Nanobody variants against an ArsR family transcriptional regulator

The target is an ArsR family transcriptional regulator from Actinomycetota, possibly one domain of it, and the binder is a nanobody; both are numbered sequentially along the chains shown.

Target sequence: MAQASWTFLSNYGHVLVYLAKNPDARIRDIASAVGITERSAQGIIAELENAGYVAVKRIGRRNSYRVNPAKKFRHPVEADQSIAPLLKIFS

Starting nanobody: EVQLVESGGGLVQAGGSLRLSCVASGIIPSDTYMAWYRQPPGNERDWVATIGEDDLMYADSVKGRFTVSRDNAKNTLYLQMNSLEPEDTATYYCWDVDRDIWGQGTLVTVSS

The two are predicted to dock like this:
Amino acid sequence: MAQASWTFLSNYGHVLVYLAKNPDARIRDIASAVGITERSAQGIIAELENAGYVAVKRIGRRNSYRVNPAKKFRHPVEADQSIAPLLKIFS
Amino acid sequence: EVQLVESGGGLVQAGGSLRLSCVASGIIPSDTYMAWYRQPPGNERDWVATIGEDDLMYADSVKGRFTVSRDNAKNTLYLQMNSLEPEDTATYYCWDVDRDIWGQGTLVTVSS
Repeated sequence: MAQASWTFLSNYGHVLVYLAKNPDARIRDIASAVGITERSAQGIIAELENAGYVAVKRIGRRNSYRVNPAKKFRHPVEADQSIAPLLKIFS
Repeated sequence: EVQLVESGGGLVQAGGSLRLSCVASGIIPSDTYMAWYRQPPGNERDWVATIGEDDLMYADSVKGRFTVSRDNAKNTLYLQMNSLEPEDTATYYCWDVDRDIWGQGTLVTVSS
């Protein structure tokens, strides 16, 4: 089955909702689930962390992730809304 | 229906400390995400801190100076603010993120 030419969420959105459900996911699992390279997944996670959407804690040799539901969407069309409802849709 | 009431705001000199309280009128589940936001005069609300059951997250501008905590037995959220700067002047709001309930806010003014 061919993949759709577009989806409603960007890969930033895909990573975000995946991490909310899979806080102990490995980078390879995130990349595979989203359909991107591991390098791209690491980059997206770093950007989400820098903007305050994801907190990353190192536990031994792996990371644990927490998504911050109190942060607001960034696009002007989406402004004034927290990401909490988005996270609830896919929980 | 739960209501949130902030208190503890006031006028303080730079370098000072304040502790804000946010009292809920009903039970707040222990796994509820709660947050502090602030609105500087003439600006939009900015995220300050988030607390969940096992999560603590702070804006870079307040890390090391502010501490959020809660007392579930008292249905109260706290924000301890140390080393206050004039840039911290704002109305501070507590927010029940999961139920989308905001408090009325408490004004903090930091003078130089």

All structures and outcomes described here were computed, and none has been measured in a laboratory.

1. The first variant put p.Tyr33Phe (CDR1) and p.Val97Gly (CDR3) into the starting design. It was a large predicted loss, so the starting design remained the current lead. Tyr33 had packed against the target's Pro69, and Val97 against Pro69 and Ala70. The model could not place the variant with confidence, so no new contacts can be compared. Glycine has no side chain to replace valine's nonpolar contact, which may have contributed, but the two substitutions were not separated.

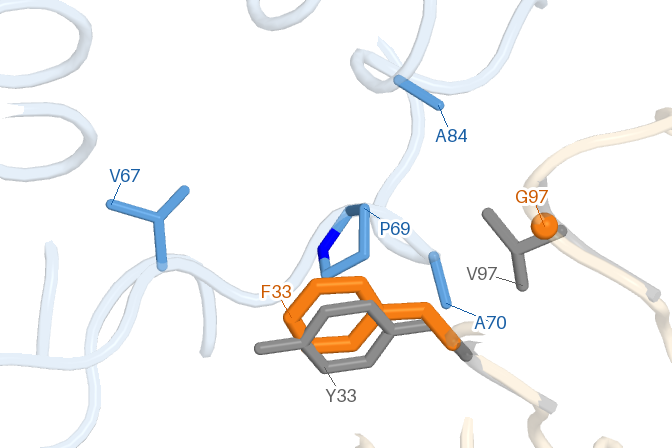
Binder substitutions p.Tyr33Phe and p.Val97Gly, with the old side chains in gray, the new ones in orange, and target residues including Pro69 and Ala70 in blue. The close-ups each come from a single predicted structure, whose polar contacts are dashed; only those that persist from model to model count as bonds in the text.

2. The next variant combined p.Tyr33Met (CDR1) with p.Thr50Tyr (CDR2), again in the starting design. The result was a predicted loss, and the current lead did not change. Thr50 had hydrogen-bonded to the target's Asn68 and packed on Asn68 and Ala70, while Tyr33 sat against Pro69. Neither replacement received a reliable predicted position. Tyrosine is much bulkier than threonine, and methionine gives up the aromatic ring beside the proline; either change could plausibly have hurt, and the pair cannot say which did.

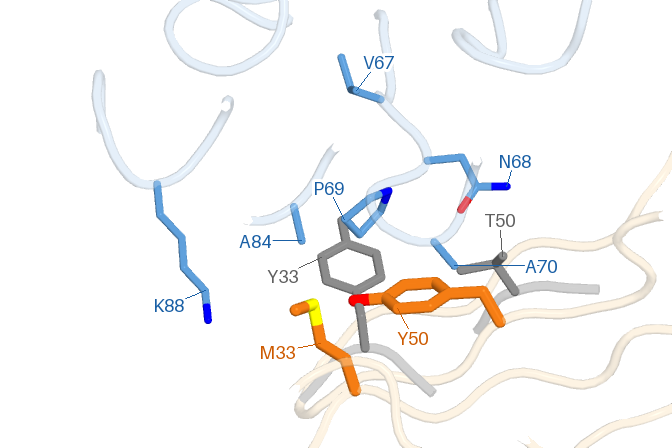
Binder substitutions p.Tyr33Met and p.Thr50Tyr near target residues Asn68, Pro69 and Ala70.

3. Here a single substitution, p.Thr50Gln in CDR2, was made in the starting design. It brought a large predicted loss, and the starting design stayed in front. The threonine it replaced had both a hydrogen bond to the target's Asn68 and packing on Asn68 and Ala70. Glutamine is also polar, but the model found no trustworthy placement for the variant. A likely reason is size: glutamine is longer than threonine, so polarity alone may not be enough at this position.

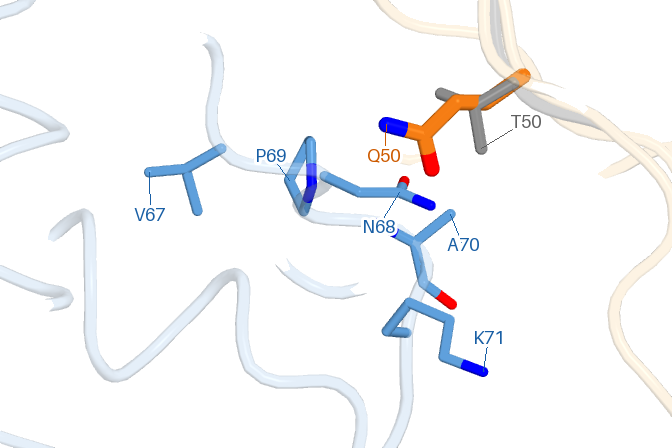
Binder substitution p.Thr50Gln laid onto the earlier design's pose, near target residues Asn68, Pro69 and Ala70.

4. Two neighboring CDR2 substitutions, p.Leu56Thr and p.Met57Phe, were then made together in the starting design. This was a predicted gain, and both were carried forward in a new current lead. Met57 had packed on the target's Ala55, Val67 and Asn68; Phe57 kept all three and added Arg66. Residue 56 had no steady target contact before or after. The broad aromatic ring of phenylalanine may suit this mixed surface, although the share owed to p.Leu56Thr was not isolated.

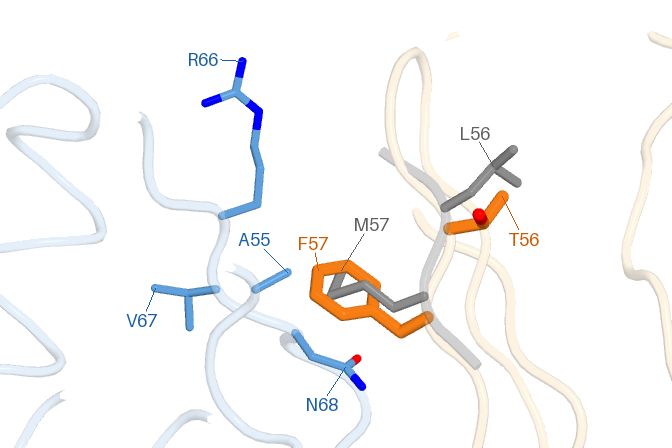
Binder substitutions p.Leu56Thr and p.Met57Phe near target residues Ala55, Arg66, Val67 and Asn68.

5. The following variant made p.Asp55Gln, in CDR2, in the current lead. It gave a predicted gain, and Gln55 was carried forward. Asp55 had packed on the target's Arg66 and formed a salt bridge with it. Gln55 packed on Arg66 and Ala55 without that charge pairing, while the binder's neighboring Asp54 took up a salt bridge with Arg66. Trp47, in the framework, exchanged packing on Asn68 for packing on Ala70. One acidic side chain beside this arginine may be enough, leaving residue 55 free to make uncharged contact.

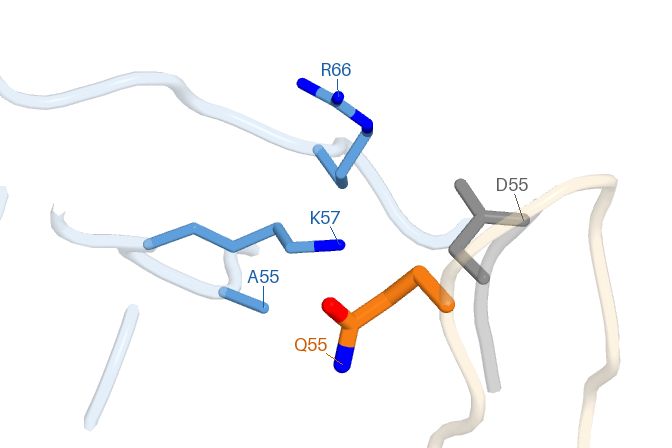
Binder substitution p.Asp55Gln near target residues Ala55, Lys57 and Arg66.

6. In the next variant, p.Phe57Ile was the only substitution, placed in CDR2 of the current lead. A large predicted loss followed, and Phe57 was retained. Phe57 had covered the target's Ala55, Arg66, Val67 and Asn68, whereas the isoleucine variant had no pose the model could support. Isoleucine is nonpolar too, so greasiness alone does not seem to satisfy this position; the missing aromatic ring is a plausible cause.

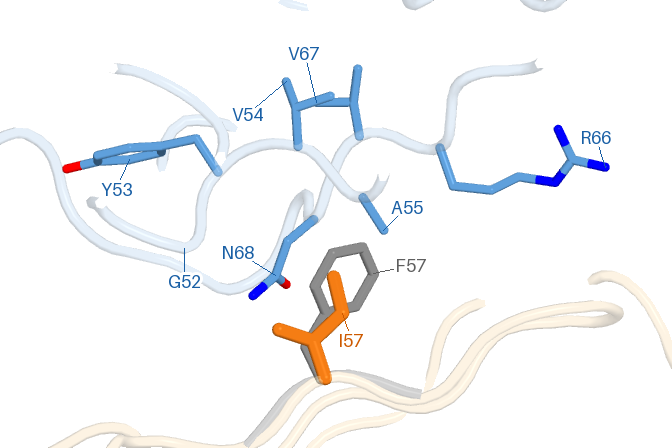
Binder substitution p.Phe57Ile laid onto the earlier design's pose, near target residues Ala55, Arg66, Val67 and Asn68.

7. This variant joined p.Tyr33Trp in CDR1 to p.Gln55Val in CDR2. It was a predicted gain, and both substitutions entered the current lead. Trp33 packed on the target's Pro69, as Tyr33 had. Val55 kept its packing on Arg66 but lost Ala55, and Phe57 no longer touched Val67. The contact list therefore does not explain the improvement. Tryptophan's larger aromatic surface against proline is one possible contributor, but the two substitutions were never tested apart.

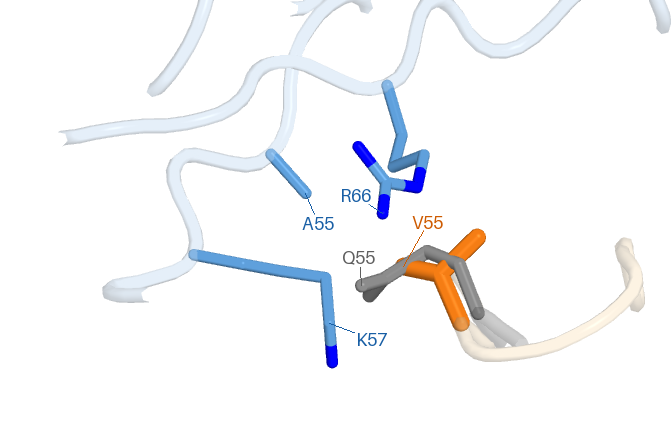
Binder substitution p.Gln55Val near target residues Ala55, Lys57 and Arg66.

8. Next came p.Phe57Tyr (CDR2) together with p.Val97Lys (CDR3). The predicted loss was large, and neither was kept. Tyr57 hydrogen-bonded to the backbone of the target's Ala55 and Arg66 but gave up Phe57's packing on Arg66. Lys97 still packed on Pro69. Elsewhere, the binder's Asp46 gained a salt bridge with Lys72, while Asp98 lost its backbone hydrogen bond to Lys88. A further positive charge facing a lysine-rich surface may be unfavorable, though the pair leaves the blame undivided.

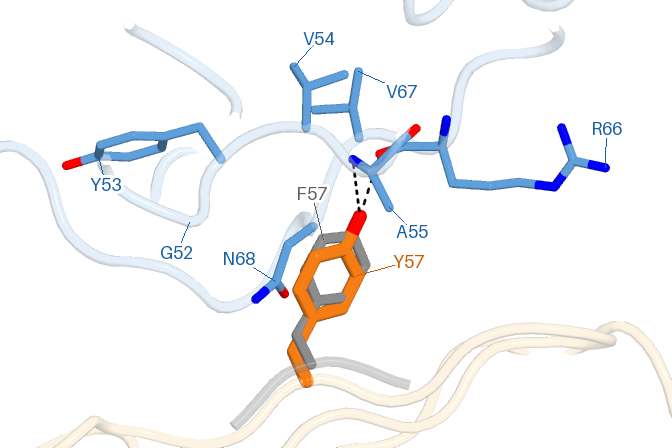
Binder substitution p.Phe57Tyr near target residues Val54, Ala55, Arg66 and Asn68.

9. The single substitution p.Val55Asp was then made in CDR2 of the current lead. It produced a large predicted loss, so Val55 stayed. Asp55 packed on the target's Arg66 as valine had, and added a salt bridge to it; Phe57 lost its contact with Val54. An extra charge pair thus came with a worse prediction. Since the binder's Asp54 already paired with Arg66 in the current lead, a second acid next to it may add more repulsion than benefit.

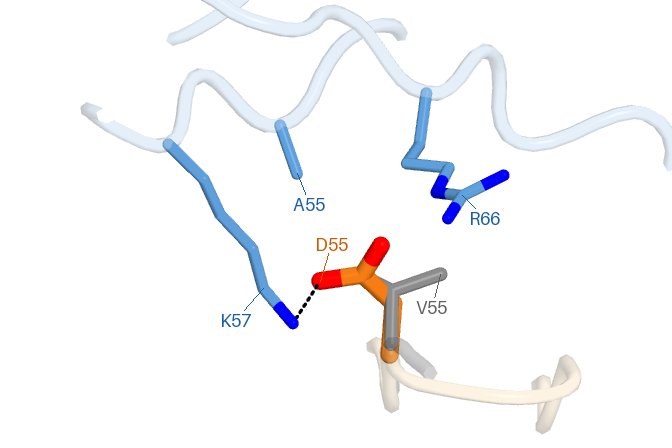
Binder substitution p.Val55Asp near target residues Ala55, Lys57 and Arg66.

10. Another variant paired p.Trp33Tyr (CDR1) with p.Phe57Ile (CDR2). It was a predicted loss, and the current lead was unchanged. Tyr33 held the packing on the target's Pro69. Ile57 kept Ala55 and Asn68 but lost Val54 and Arg66, and Trp47 lost Ala70. A like-charge approach between the binder's Glu44 and the target's Asp80 also disappeared, without rescuing the design. Isoleucine's smaller reach is a reasonable explanation, though not one isolated here.

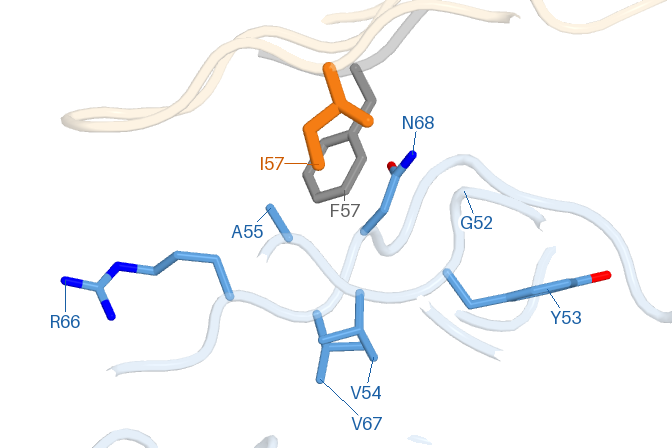
Binder substitutions p.Trp33Tyr and p.Phe57Ile, seen near target residues Val54, Ala55, Arg66 and Asn68.

11. Both substitutions in this variant lay in CDR2: p.Thr50Trp and p.Phe57Tyr. Together they caused a large predicted loss, and the current lead held. Thr50 had its hydrogen bond to the target's Asn68 and its packing on Asn68 and Ala70; Phe57 had covered Val54, Ala55, Arg66 and Asn68. No reliable arrangement emerged for the replacements. Tryptophan is far larger than threonine, so crowding at residue 50 is a plausible cause, but the variant does not prove it.

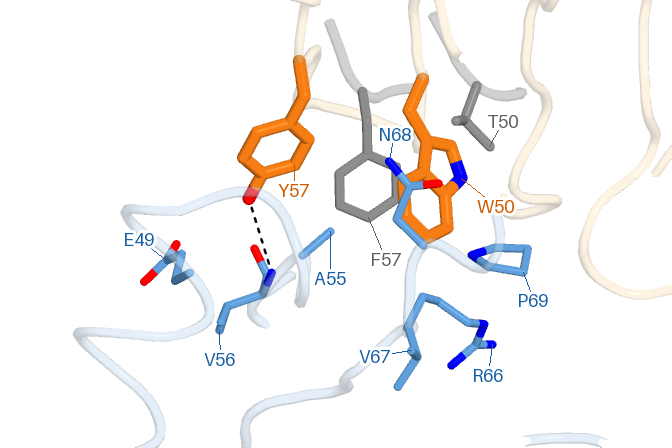
Binder substitutions p.Thr50Trp and p.Phe57Tyr near target residues Ala55, Arg66, Asn68 and Pro69.

12. The variant that followed carried p.Phe57Tyr (CDR2) and p.Val97Thr (CDR3). This was a predicted loss, and neither substitution was adopted. Tyr57 gained hydrogen bonds to the backbone of the target's Ala55 and Arg66 but lost packing on the Arg66 side. Thr97 made a backbone hydrogen bond to Lys88 in place of valine's packing on Pro69, and Asp46 gained a salt bridge with Lys72. The added polar contacts may not have repaid the lost nonpolar ones.

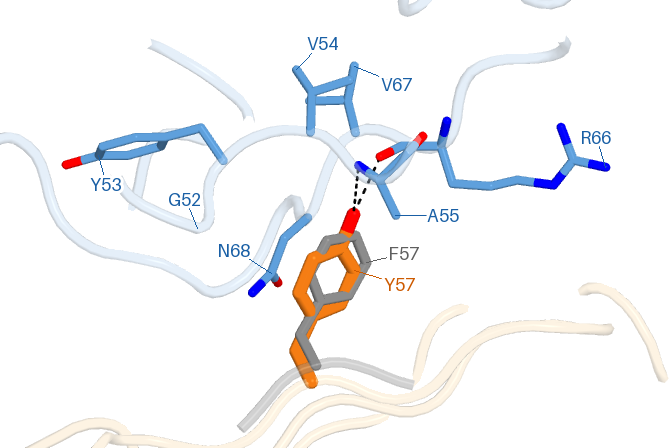
Binder substitution p.Phe57Tyr near target residues Val54, Ala55, Arg66 and Asn68.

13. With p.Phe57Leu, in CDR2, residue 57 was changed alone in the current lead. The outcome was a predicted loss, and phenylalanine stayed. Leu57 still packed on the target's Ala55 and Asn68 but no longer reached Val54 or Arg66. Trp47 moved from Ala70 to Gly52, and Val97 gained Ala70. Leucine is nonpolar but lacks an aromatic ring, which probably accounts for the reduced coverage.

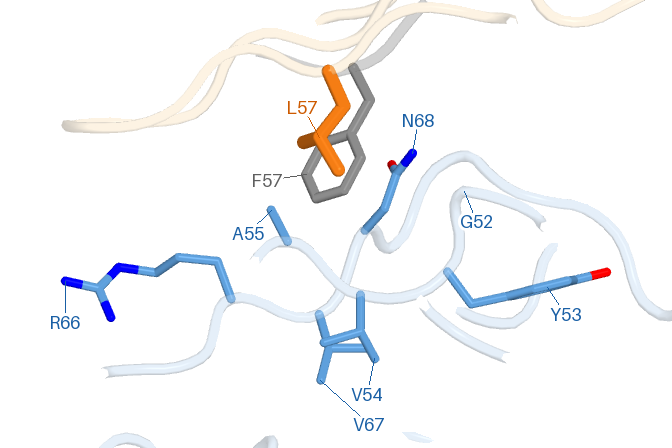
Binder substitution p.Phe57Leu near target residues Val54, Ala55, Arg66 and Asn68.

14. This variant united p.Trp33Phe (CDR1) and p.Thr50Val (CDR2). It was a large predicted loss, leaving the current lead in place. Phe33 still packed on the target's Pro69. Val50 lost the hydrogen bond to Asn68 and the packing on Asn68 and Ala70, touching Pro69 instead. Tyr37 lost Lys72, and Trp95 lost Ala70. Valine is close to threonine in size but has no hydroxyl, so the missing polar contact may matter; p.Trp33Phe could also have contributed.

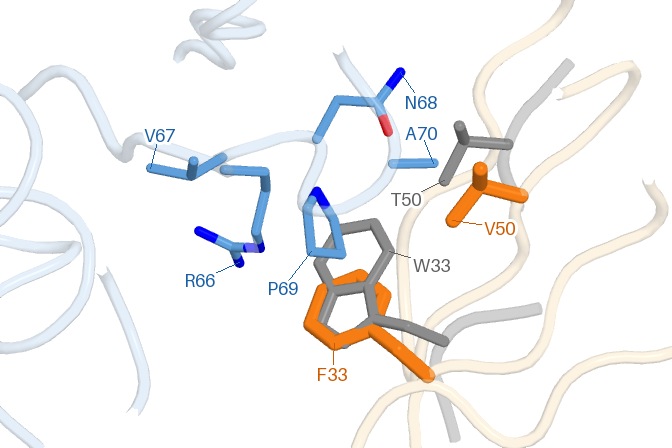
Binder substitutions p.Trp33Phe and p.Thr50Val near target residues Asn68, Pro69 and Ala70.

15. The substitution p.Thr50Gln, in CDR2, was made again, now in the current lead. It was once more a large predicted loss, and Thr50 was kept. Threonine's hydrogen bond to the target's Asn68 and packing on Asn68 and Ala70 had no confidently modeled replacement. The earlier changes in CDR1 and CDR2 had not made glutamine acceptable, which fits the idea that its extra length is a poor match here.

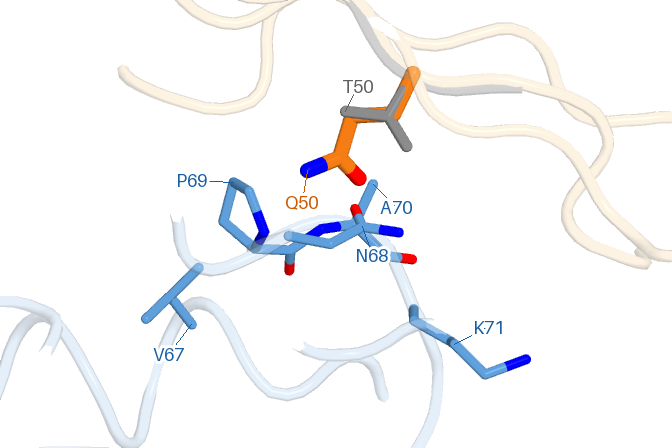
Binder substitution p.Thr50Gln laid onto the earlier design's pose, near target residues Asn68, Pro69 and Ala70.

16. Two CDR1 substitutions, p.Trp33Leu and p.Ala35Leu, came next. They brought a large predicted loss, and neither was carried forward. Trp33 had packed on the target's Pro69, while Ala35 had only marginal contact with Ala70. The model settled on no dependable pose. Leucine removes the aromatic surface at residue 33 and adds bulk at residue 35; either could be responsible.

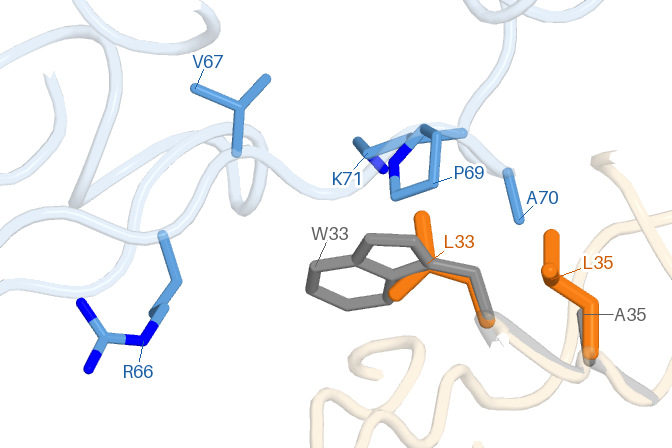
Binder substitutions p.Trp33Leu and p.Ala35Leu laid onto the earlier design's pose, near target residues Pro69 and Ala70.

17. A further CDR2 variant held p.Asp54Trp and p.Phe57Trp. It was a predicted tie, and the current lead was kept. Asp54 had made a backbone hydrogen bond to the target's Lys57 and a salt bridge with Arg66; Trp54 lost both but packed on Ala55, Lys57 and Arg66. Trp57 kept all of phenylalanine's contacts, added Gly52 and Val67, and hydrogen-bonded to the backbone of Gly52. Wider aromatic contact may have offset the lost charge pairing.

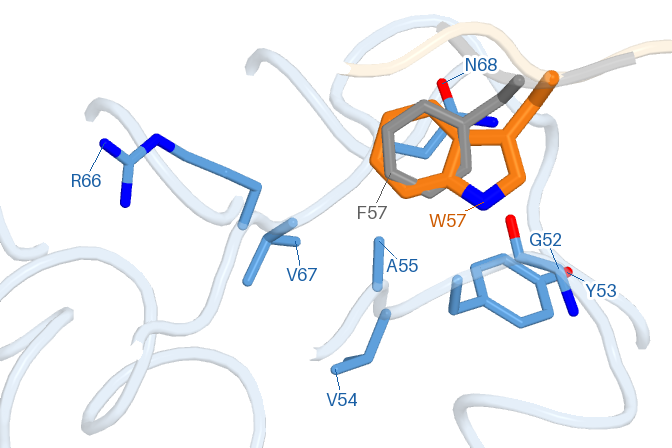
Binder substitution p.Phe57Trp near target residues Gly52, Val54, Ala55, Arg66 and Asn68.

18. Finally, p.Trp33Tyr (CDR1) and p.Asp98Thr (CDR3) were tested together. There was no clear predicted change, and the current lead stood. Tyr33 still packed on the target's Pro69, and Thr98 retained the backbone hydrogen bond to Lys88, a contact that does not depend directly on the side chain. Phe57 gained Val67, while Tyr37 and Val97 gained Ala70. These small additions did not translate into a predicted advantage.

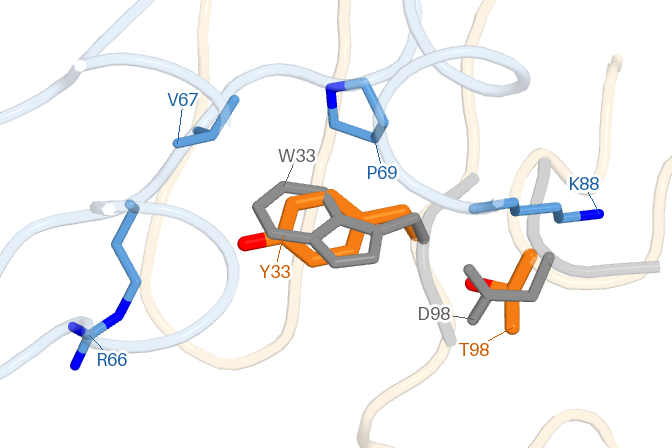
Binder substitutions p.Trp33Tyr and p.Asp98Thr near target residues Pro69 and Lys88.

The overall best was the variant from paragraph 7, a large predicted gain over the starting design. It differs from that design by p.Tyr33Trp, p.Asp55Val, p.Leu56Thr and p.Met57Phe.

Final nanobody: EVQLVESGGGLVQAGGSLRLSCVASGIIPSDTWMAWYRQPPGNERDWVATIGEDVTFYADSVKGRFTVSRDNAKNTLYLQMNSLEPEDTATYYCWDVDRDIWGQGTLVTVSS

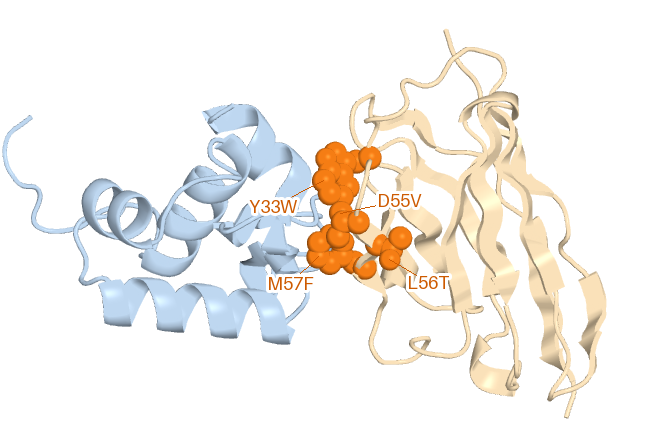
The whole final complex, with the target in pale blue, the nanobody in pale orange, and the side chains that differ from the start as orange spheres.

What the predictions favor is a CDR2-centered interface with a few distinct needs. Residue 57 calls for a broad aromatic side chain over the target's Val54, Ala55, Arg66 and Asn68. Phenylalanine served well, and tryptophan tied when paired with p.Asp54Trp. Leucine lost when tested alone, as did isoleucine; tyrosine appeared only in losing pairs, so its own effect is uncertain.

Residue 50 favors threonine, small and able to hydrogen-bond to Asn68. Glutamine failed alone twice, while tyrosine, tryptophan and valine failed only in combinations. Beside Arg66, one acid at residue 54 appears sufficient: residue 55 did better as glutamine than as aspartate, and aspartate was again worse when it replaced valine. Even Asp54 may be dispensable if aromatic contact compensates, as the tied tryptophan pair suggests.

At residue 33, an aromatic side chain against Pro69 is the safer choice. Tryptophan was in the best design, and tyrosine tied alongside p.Asp98Thr; methionine, leucine and phenylalanine appeared only in losing combinations. Valine at residue 97 offers compact nonpolar contact with Pro69, and its glycine, lysine and threonine replacements all lost, though always with a partner substitution. Residue 98 contacts Lys88 through its backbone, so its side chain may be more open to change.

Tyr37, Trp47 and Trp95 also contribute modeled contacts around Ala70, Lys71, Lys72 and Ser82, but were never varied. Glu44 lies near the like-charged Asp80 and remains an untested weakness. Above all, a longer list of polar contacts did not reliably bring a better prediction: a new salt bridge or hydrogen bond should not be bought with the aromatic and nonpolar packing around it.